The target is a DUF424 family protein from Sulfolobaceae: MSSMWRSNTSETTMKVLLNIIRAQGMTLINICQEELLGKVFREGEIILDISEKFYGGESVELDYALSLIDEATVMSIVGNYAVEEAIRRGLVHKDSVINVAGIKFAQVYNV

The starting binder is a nanobody: EVQLLESGGGEVQPGGSLRLSCAASGFAISDSTMHWYRQAPGKQREWVSTIQTSGSTVYASSVKGRFTISRDNAKNTLYLQMSSLRAEDTAVYYCAKFVRDKDDDELYLYWGQGTLVTVKP

Predicted complex (target, then binder):
């Protein structure tokens, strides 16, 4: 079996958009893969709307964005690679991931 | 009141090592996600590394394998051990944390005065 890798490129250099919203004592941290911004995905009654208002933000390394989990009341993560990395780091349970038209979405709540 | 005081910067040859310190007061460092940033002359501030309250660590791709973030909760001090230093590591280094203002609930990134690291050509 020949080894296949892409670990260093997909693990630490991936860029995501990071948006931090403060409202009524809550901190909402929204993370999406850059190519998804502005798109809407629908599956049945479920709509995943990746609006610029909630997901437009600074382009940062994914590892940095995920490191902010302790600051978030809710962290929202959109994108197959970003969600899979969050699962790998133990931030998101695989069973809590929502898939809408092939796009993974997860939320992490800190009460 | 939150205060962060960086130290340990200096001049070093390529391939050399330095250990930066960040003395924290006004909060327990074990209760906060802590970051290192750096800013080279004429460039935007760049994230370097993070240690979460759990002790989990992450690094920017440019420093992974060469830098180690750690903390000493008893001394309330954050560290950055830098090894295999390169010219592109020349920058002012800052420790930082997000701070929530109790009166207006605003969240902002607070950082200290910084400590200069110069890697000679």

The site centres on a helical stretch of the target from Asp63 to Glu71, with Glu61 and Arg89 nearby and a strand surface bearing Ile20, Arg22 and Thr27 alongside. The nanobody meets it with its framework and its three binding loops, CDR1 to CDR3. Numbering runs sequentially along each chain and follows no antibody scheme.

All structures and outcomes here are computed predictions, untested by experiment. Each mutant carries substitutions in the binder and is compared with its parent, the best design up to that point.

Glu106 in CDR3 only grazes target Arg22. Is Glu106 to Asp favourable or unfavourable for predicted binding?

Neither; it looks neutral, and the parent stays. Asp106 forms a salt bridge with target Arg22, and binder Ser61 gains a hydrogen bond to target Glu61. Added contacts do not always make a better design.

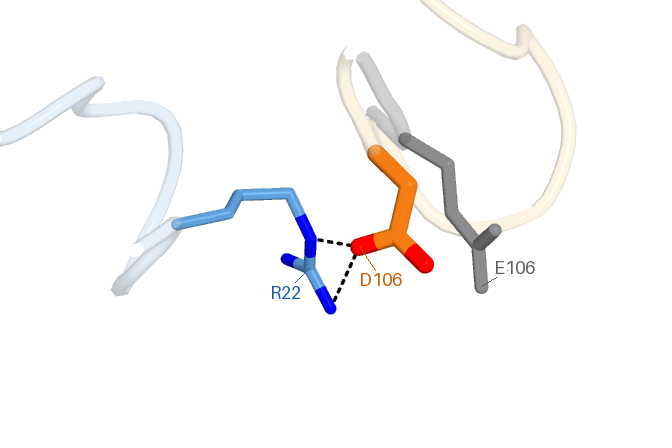
Glu106 to Asp is shown beside target Arg22, with the old side chain in gray, the new one in orange and the target in blue. These views use one predicted model apiece and draw its polar contacts as dashes; the discussion ignores those that don't recur across predictions.

Phe98 in CDR3 rests against target Leu68 and Glu71. If I introduce Phe98 to Asn, does predicted binding go down?

Yes, it is predicted to drop sharply, and the mutant cannot be placed reliably on the target. A small polar amide probably cannot cover target Leu68 as the ring does.

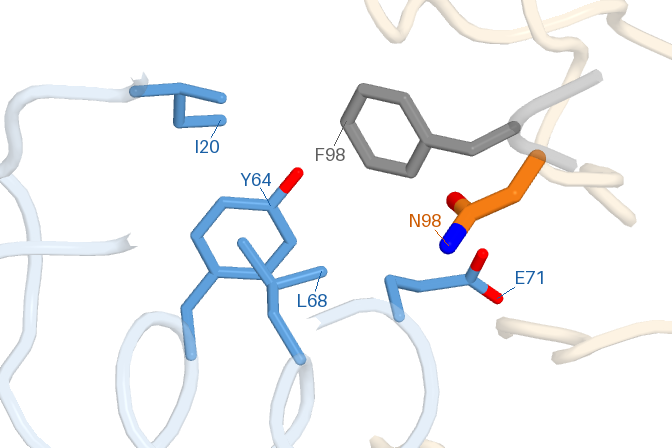
Phe98 to Asn is shown with target Ile20, Tyr64, Leu68 and Glu71.

Leu107 in CDR3 brushes target Ile20, Arg22, Thr27 and Glu71. Can you tell whether Leu107 to Val compromises modelled binding?

Yes, modelled binding is severely compromised, and no dependable pose emerges. Such light contacts do not explain so large a loss. Valine branches right beside the backbone, which may disturb the loop's shape.

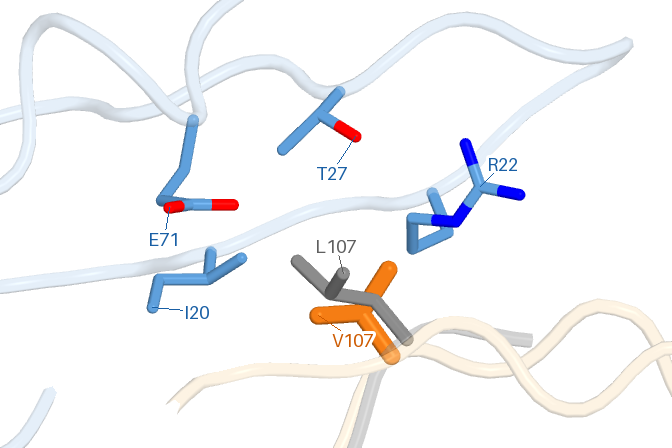
Leu107 to Val is overlaid on the parent's pose, near target Ile20, Arg22, Thr27 and Glu71.

Imagine a mutant that differs from the parent only by Glu106 to Ala, at the position that grazes target Arg22. How would its predicted affinity compare?

It is predicted to be lower, with the binder's placement uncertain. Since aspartate is tolerated here and alanine is not, a negative charge near target Arg22 may help even without close contact.

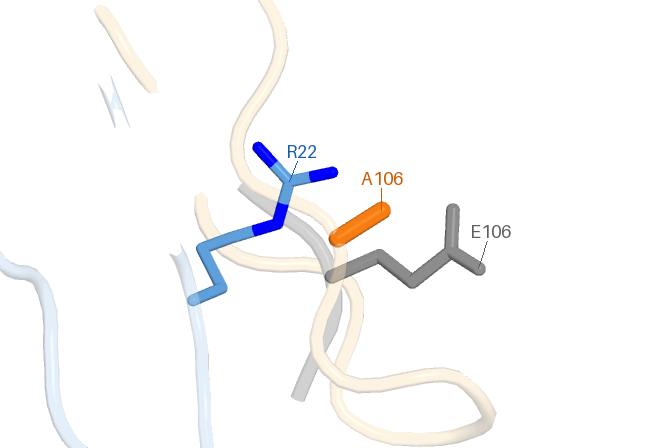
Glu106 to Ala is shown beside target Arg22.

Gln52 in CDR2 lies against target Ser67 and hydrogen-bonds to its backbone. Is Gln52 to Val expected to be favourable or unfavourable for binding?

The prediction is unfavourable, and it yields no trustworthy pose. Valine is shorter and its side chain cannot form hydrogen bonds, so the link to the target helix is probably lost.

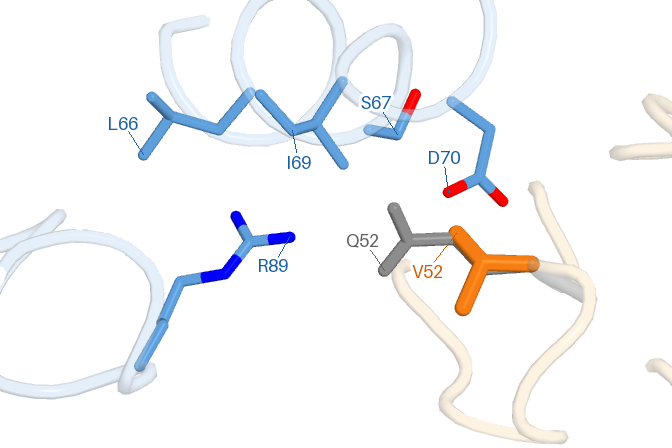
Gln52 to Val is overlaid on the parent's pose, with target Leu66, Ser67, Ile69, Asp70 and Arg89.

Asp105 in CDR3 holds target Arg22 through a salt bridge, a backbone hydrogen bond and packing. If I introduce Asp105 to Gly, does computed binding go down?

Yes, computed binding drops, and the complex is poorly defined. Glycine removes the charge and makes the backbone more flexible, either of which could loosen the loop's hold on the arginine.

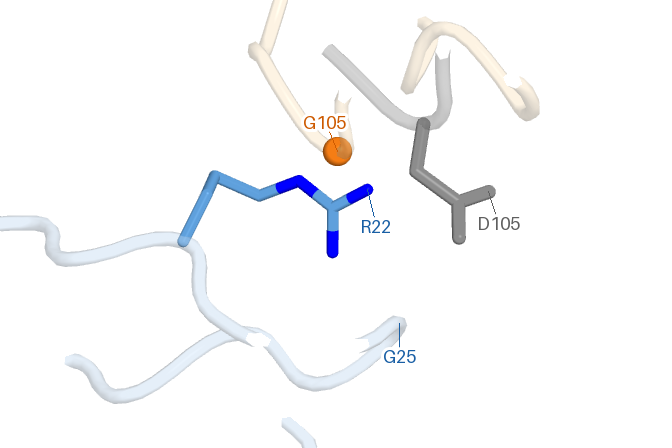
Asp105 to Gly is overlaid on the parent's pose, beside target Arg22 and Gly25.

Thr33 in CDR1 hydrogen-bonds to target Asp70. Does Thr33 to Lys compromise predicted binding?

Yes, predicted binding is badly compromised, with no reliable placement. Although lysine complements the aspartate's charge, this position may have room only for a short side chain. The starting design remains the parent.

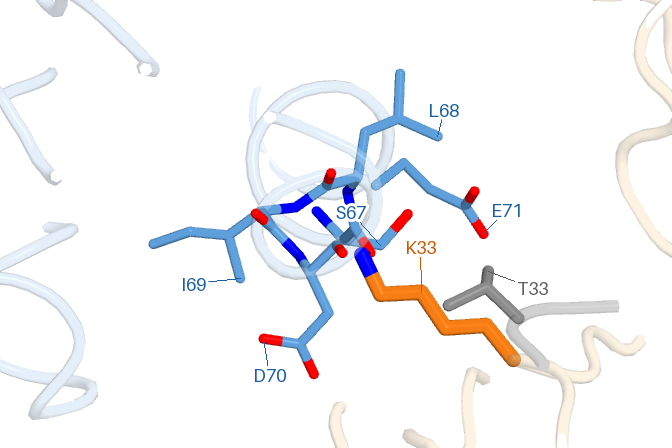
Thr33 to Lys is shown with target Ser67 through Glu71.

His35 in CDR1 lightly touches target Tyr64, Ser67 and Leu68, while Thr53 in CDR2 hydrogen-bonds to target Asp70 through both backbone and side chain. Imagine a mutant with His35 to Phe and Thr53 to Lys. How would its predicted affinity compare?

It is predicted to be much higher, and this mutant becomes the parent. Phe35 packs against target Tyr64 and Leu68, Lys53 lies against target Asp70, and binder Ser61 gains a hydrogen bond to target Glu61. Either the added nonpolar contact or a positive charge beside an acidic patch could be responsible, and this mutant cannot separate them.

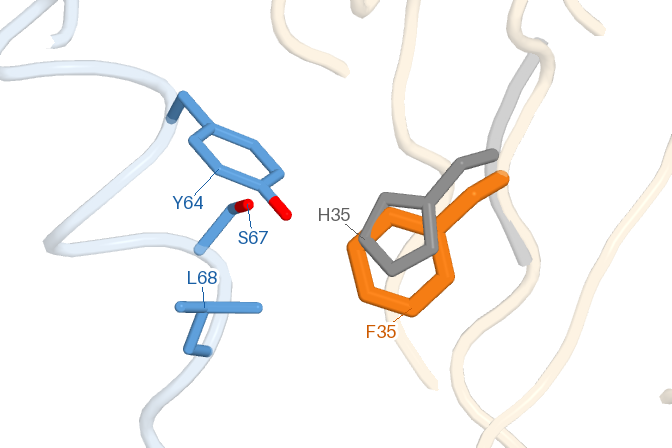
His35 to Phe is shown with target Tyr64, Ser67 and Leu68.

In this parent, Val58 in CDR2 just skims target Asp63, Ser67 and Arg89. Is Val58 to Tyr favourable or unfavourable for modelled binding?

It is modelled as favourable, and Tyr58 is carried forward. The tyrosine packs against target Asp63, Leu66, Ser67 and Arg89, probably filling space that valine leaves open. The gain comes even though binder Tyr37 stops packing against target Tyr64, and binder Trp47 against target Glu61.

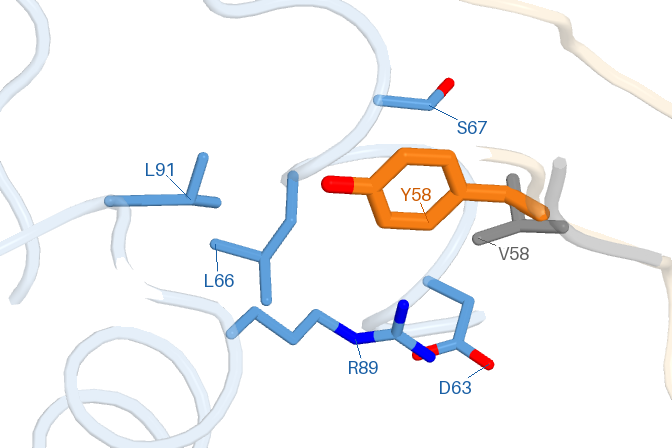
Val58 to Tyr is shown with target Asp63, Leu66, Ser67, Arg89 and Leu91.

Binder Glu106 still grazes target Arg22, and the backbone of Leu107 now hydrogen-bonds to that arginine. If I introduce Glu106 to Val and Leu107 to Ile, does predicted binding go down?

Yes, it is predicted to fall steeply, and the binder shifts. Val106 makes no lasting contact, Ile107 leans on target Arg22, and binder Phe98 loses its packing with target Leu68. Losing the acid at 106 and branching beside the backbone at 107 both echo earlier losses, so either may contribute.

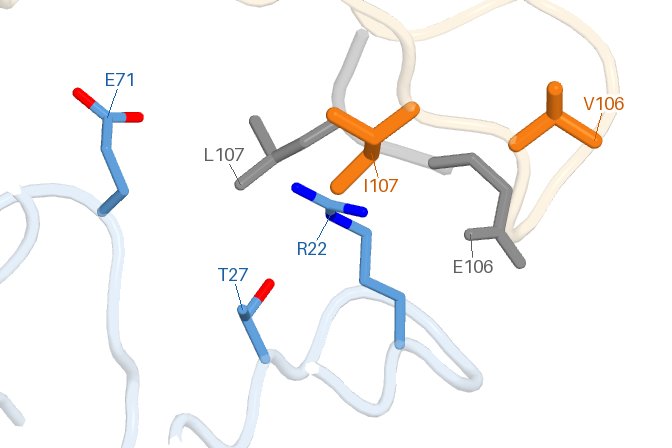
Glu106 to Val and Leu107 to Ile are shown with target Arg22, Thr27 and Glu71.

Thr57 in CDR2 has only glancing contact with target Arg89, while its neighbour Tyr58 covers target Asp63, Leu66, Ser67 and Arg89. Do Thr57 to Lys and Tyr58 to Val together compromise computed binding?

Yes, computed binding suffers greatly, and no clear pose is found. Restoring valine presumably gives up the ring's packing. Lys57 may also be repelled by target Arg89, though its effect is not isolated.

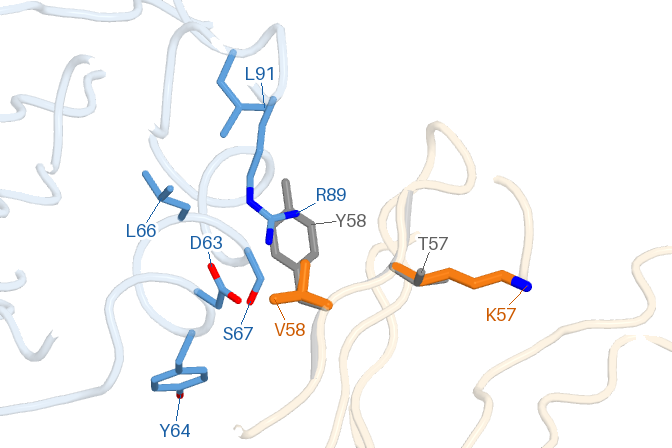
Thr57 to Lys and Tyr58 to Val are overlaid on the parent's pose, near target Asp63, Leu66, Ser67 and Arg89.

Binder Thr33 hydrogen-bonds to target Asp70, and binder Glu106 sits at the edge of target Arg22. Imagine a mutant with Thr33 to Lys and Glu106 to Gln. How would its expected affinity compare?

It is expected to be far lower than the parent's, and its placement is unresolved. Lys33 is very damaging alone in the starting design and may suffice here, so the glutamine's effect cannot be judged.

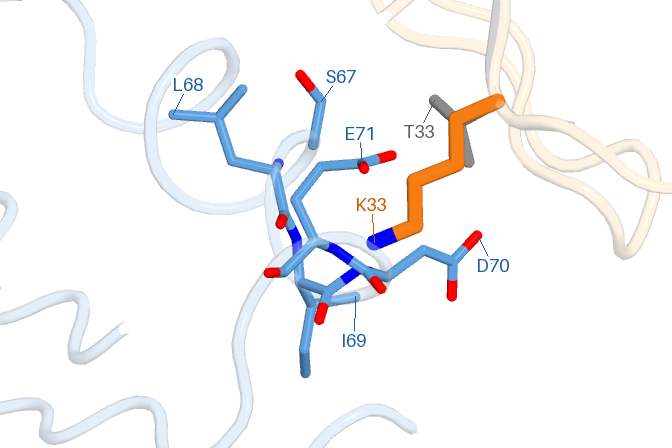
Thr33 to Lys is overlaid on the parent's pose, with target Ser67 through Glu71.

Binder Lys53 lies against target Asp70 and, in this parent, also makes a backbone hydrogen bond to it. The backbone of binder Leu107 bonds to target Arg22. Is Lys53 to Asn with Leu107 to Tyr favourable or unfavourable for predicted binding?

The prediction is strongly unfavourable. The binder moves, and neither new residue keeps a steady contact. Binder Tyr58 loses its packing with target Asp63 and Leu66, and binder Phe98 with target Leu68. The missing lysine, the bulky ring at 107 or both could be the cause.

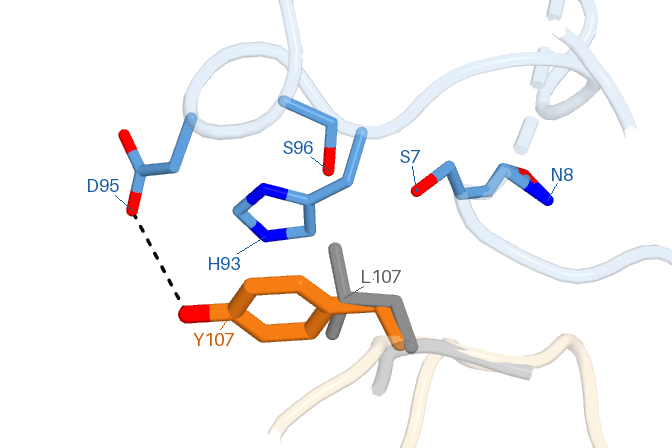
Leu107 to Tyr is shown with the parent overlaid on the mutant's pose, near target Ser7, Asn8, His93, Asp95 and Ser96.

Binder Tyr58 spans target Asp63, Leu66, Ser67 and Arg89, and binder Phe98 sits against target Leu68 and Glu71. If I introduce Tyr58 to Arg and Phe98 to Tyr, does modelled binding go down?

Yes, modelled binding falls a long way, and the mutant settles into no dependable position. Arg58 may be repelled by target Arg89, and the hydroxyl of Tyr98 may fit poorly beside target Leu68. Because the substitutions come together, neither can be blamed alone.

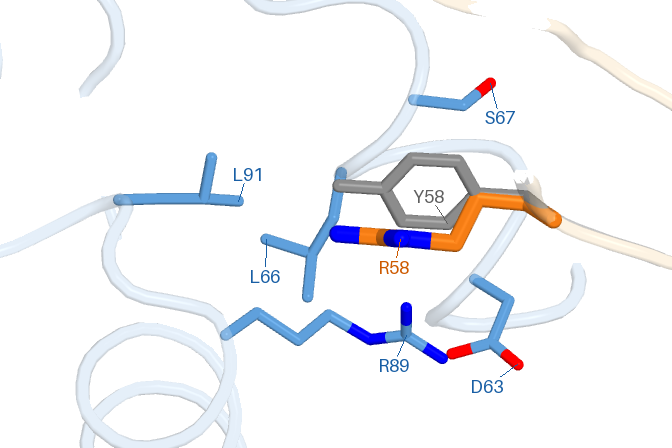
Tyr58 to Arg is overlaid on the parent's pose, with target Asp63, Leu66, Ser67, Arg89 and Leu91.

Binder Leu107 meets target Arg22 through a backbone hydrogen bond. Does Leu107 to Asp compromise computed binding?

No, computed binding is about the same, and the parent is kept. The pose shifts, with Asp107 packing against target Arg22 and forming a salt bridge. Binder Thr33 trades target Asp70 for Glu71, and binder Gln52 gains packing with target Asp70. Hydrogen bonds are lost from the backbone of binder Lys53 to target Asp70 and from binder Ser61 to target Glu61. Gains and losses seem to cancel, and position 107 apparently need not be hydrophobic.

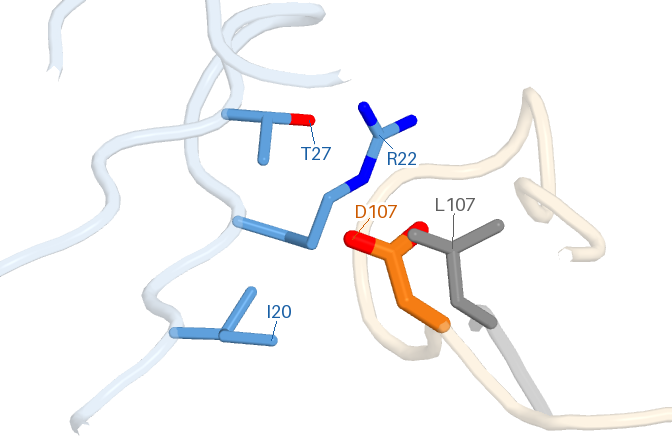
Leu107 to Asp is shown with the parent overlaid on the mutant's pose, near target Ile20, Arg22 and Thr27.

Phe35 in CDR1 rests against target Tyr64 and Leu68. Imagine a mutant that differs from the parent only by Phe35 to His. How would its predicted affinity compare?

It is predicted to be higher, and the restored histidine is kept. His35 only brushes target Ser67 and Leu68, but binder Tyr37 regains its packing with target Tyr64. Target Arg22 now hydrogen-bonds to the backbone of binder Asp105 rather than Leu107, and lies close to the like charge of binder Arg100. The contacts at 35 do not explain the gain, though the smaller ring may let its neighbours settle better. The result suggests that Lys53 drives the earlier joint improvement, with the caveat that this comparison includes Tyr58.

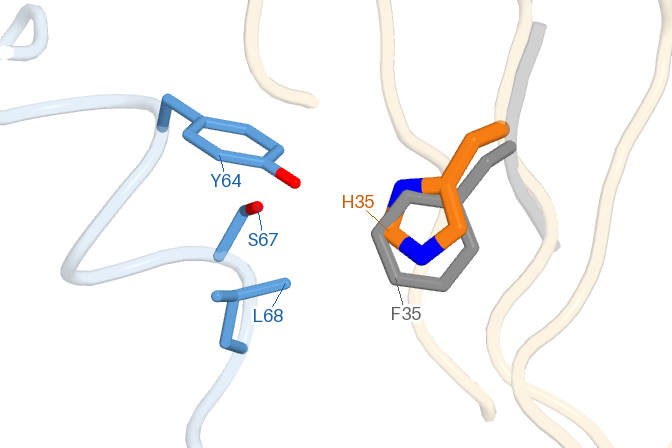
Phe35 to His is shown with target Tyr64, Ser67 and Leu68.

This last mutant is the best design overall. It differs from the start by Thr53 to Lys and Val58 to Tyr, and is predicted to bind far better, with a confidently modelled interface.

Its sequence is: EVQLLESGGGEVQPGGSLRLSCAASGFAISDSTMHWYRQAPGKQREWVSTIQKSGSTYYASSVKGRFTISRDNAKNTLYLQMSSLRAEDTAVYYCAKFVRDKDDDELYLYWGQGTLVTVKP

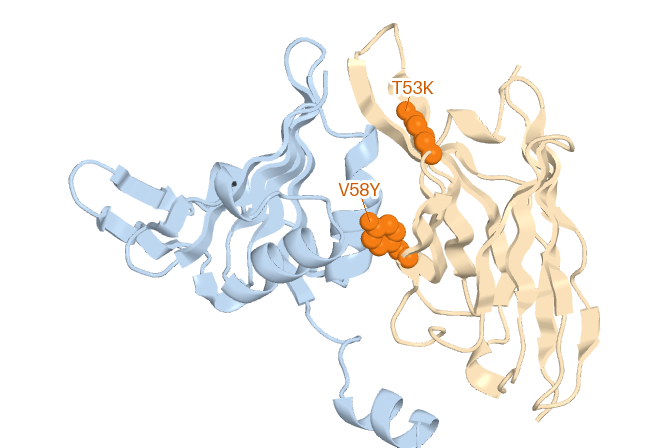
The final complex is shown with the target in pale blue, the binder in pale orange, and binder Lys53 and Tyr58 as orange spheres.

Against this target, the predictions favour a binder that covers the helix with aromatic rings. Binder Tyr58 spans target Asp63, Leu66, Ser67 and Arg89, binder Phe98 covers target Leu68 and Glu71, and the framework's Tyr37 and Trp47 meet target Tyr64. At binder position 35, histidine is preferred to phenylalanine despite its lighter contact.

They also favour well-fitted polar partners around those rings: a short Thr33 and a long, positive Lys53 facing target Asp70, and a Gln52 that can reach the backbone of target Ser67. Binder Thr50, Ser61 and Lys64 add polar links, though no mutant tests them. Near target Arg22, the preference is for acids at binder positions 105 and 106, with leucine or aspartate at 107.

The single substitutions to avoid, as modelled, are lysine at 33, valine at 52 or 107, asparagine at 98, glycine at 105 and alanine at 106. Positive charges at 57 or 58, asparagine at 53, tyrosine at 98, and isoleucine or tyrosine at 107 are also suspect, but each is seen only alongside another substitution.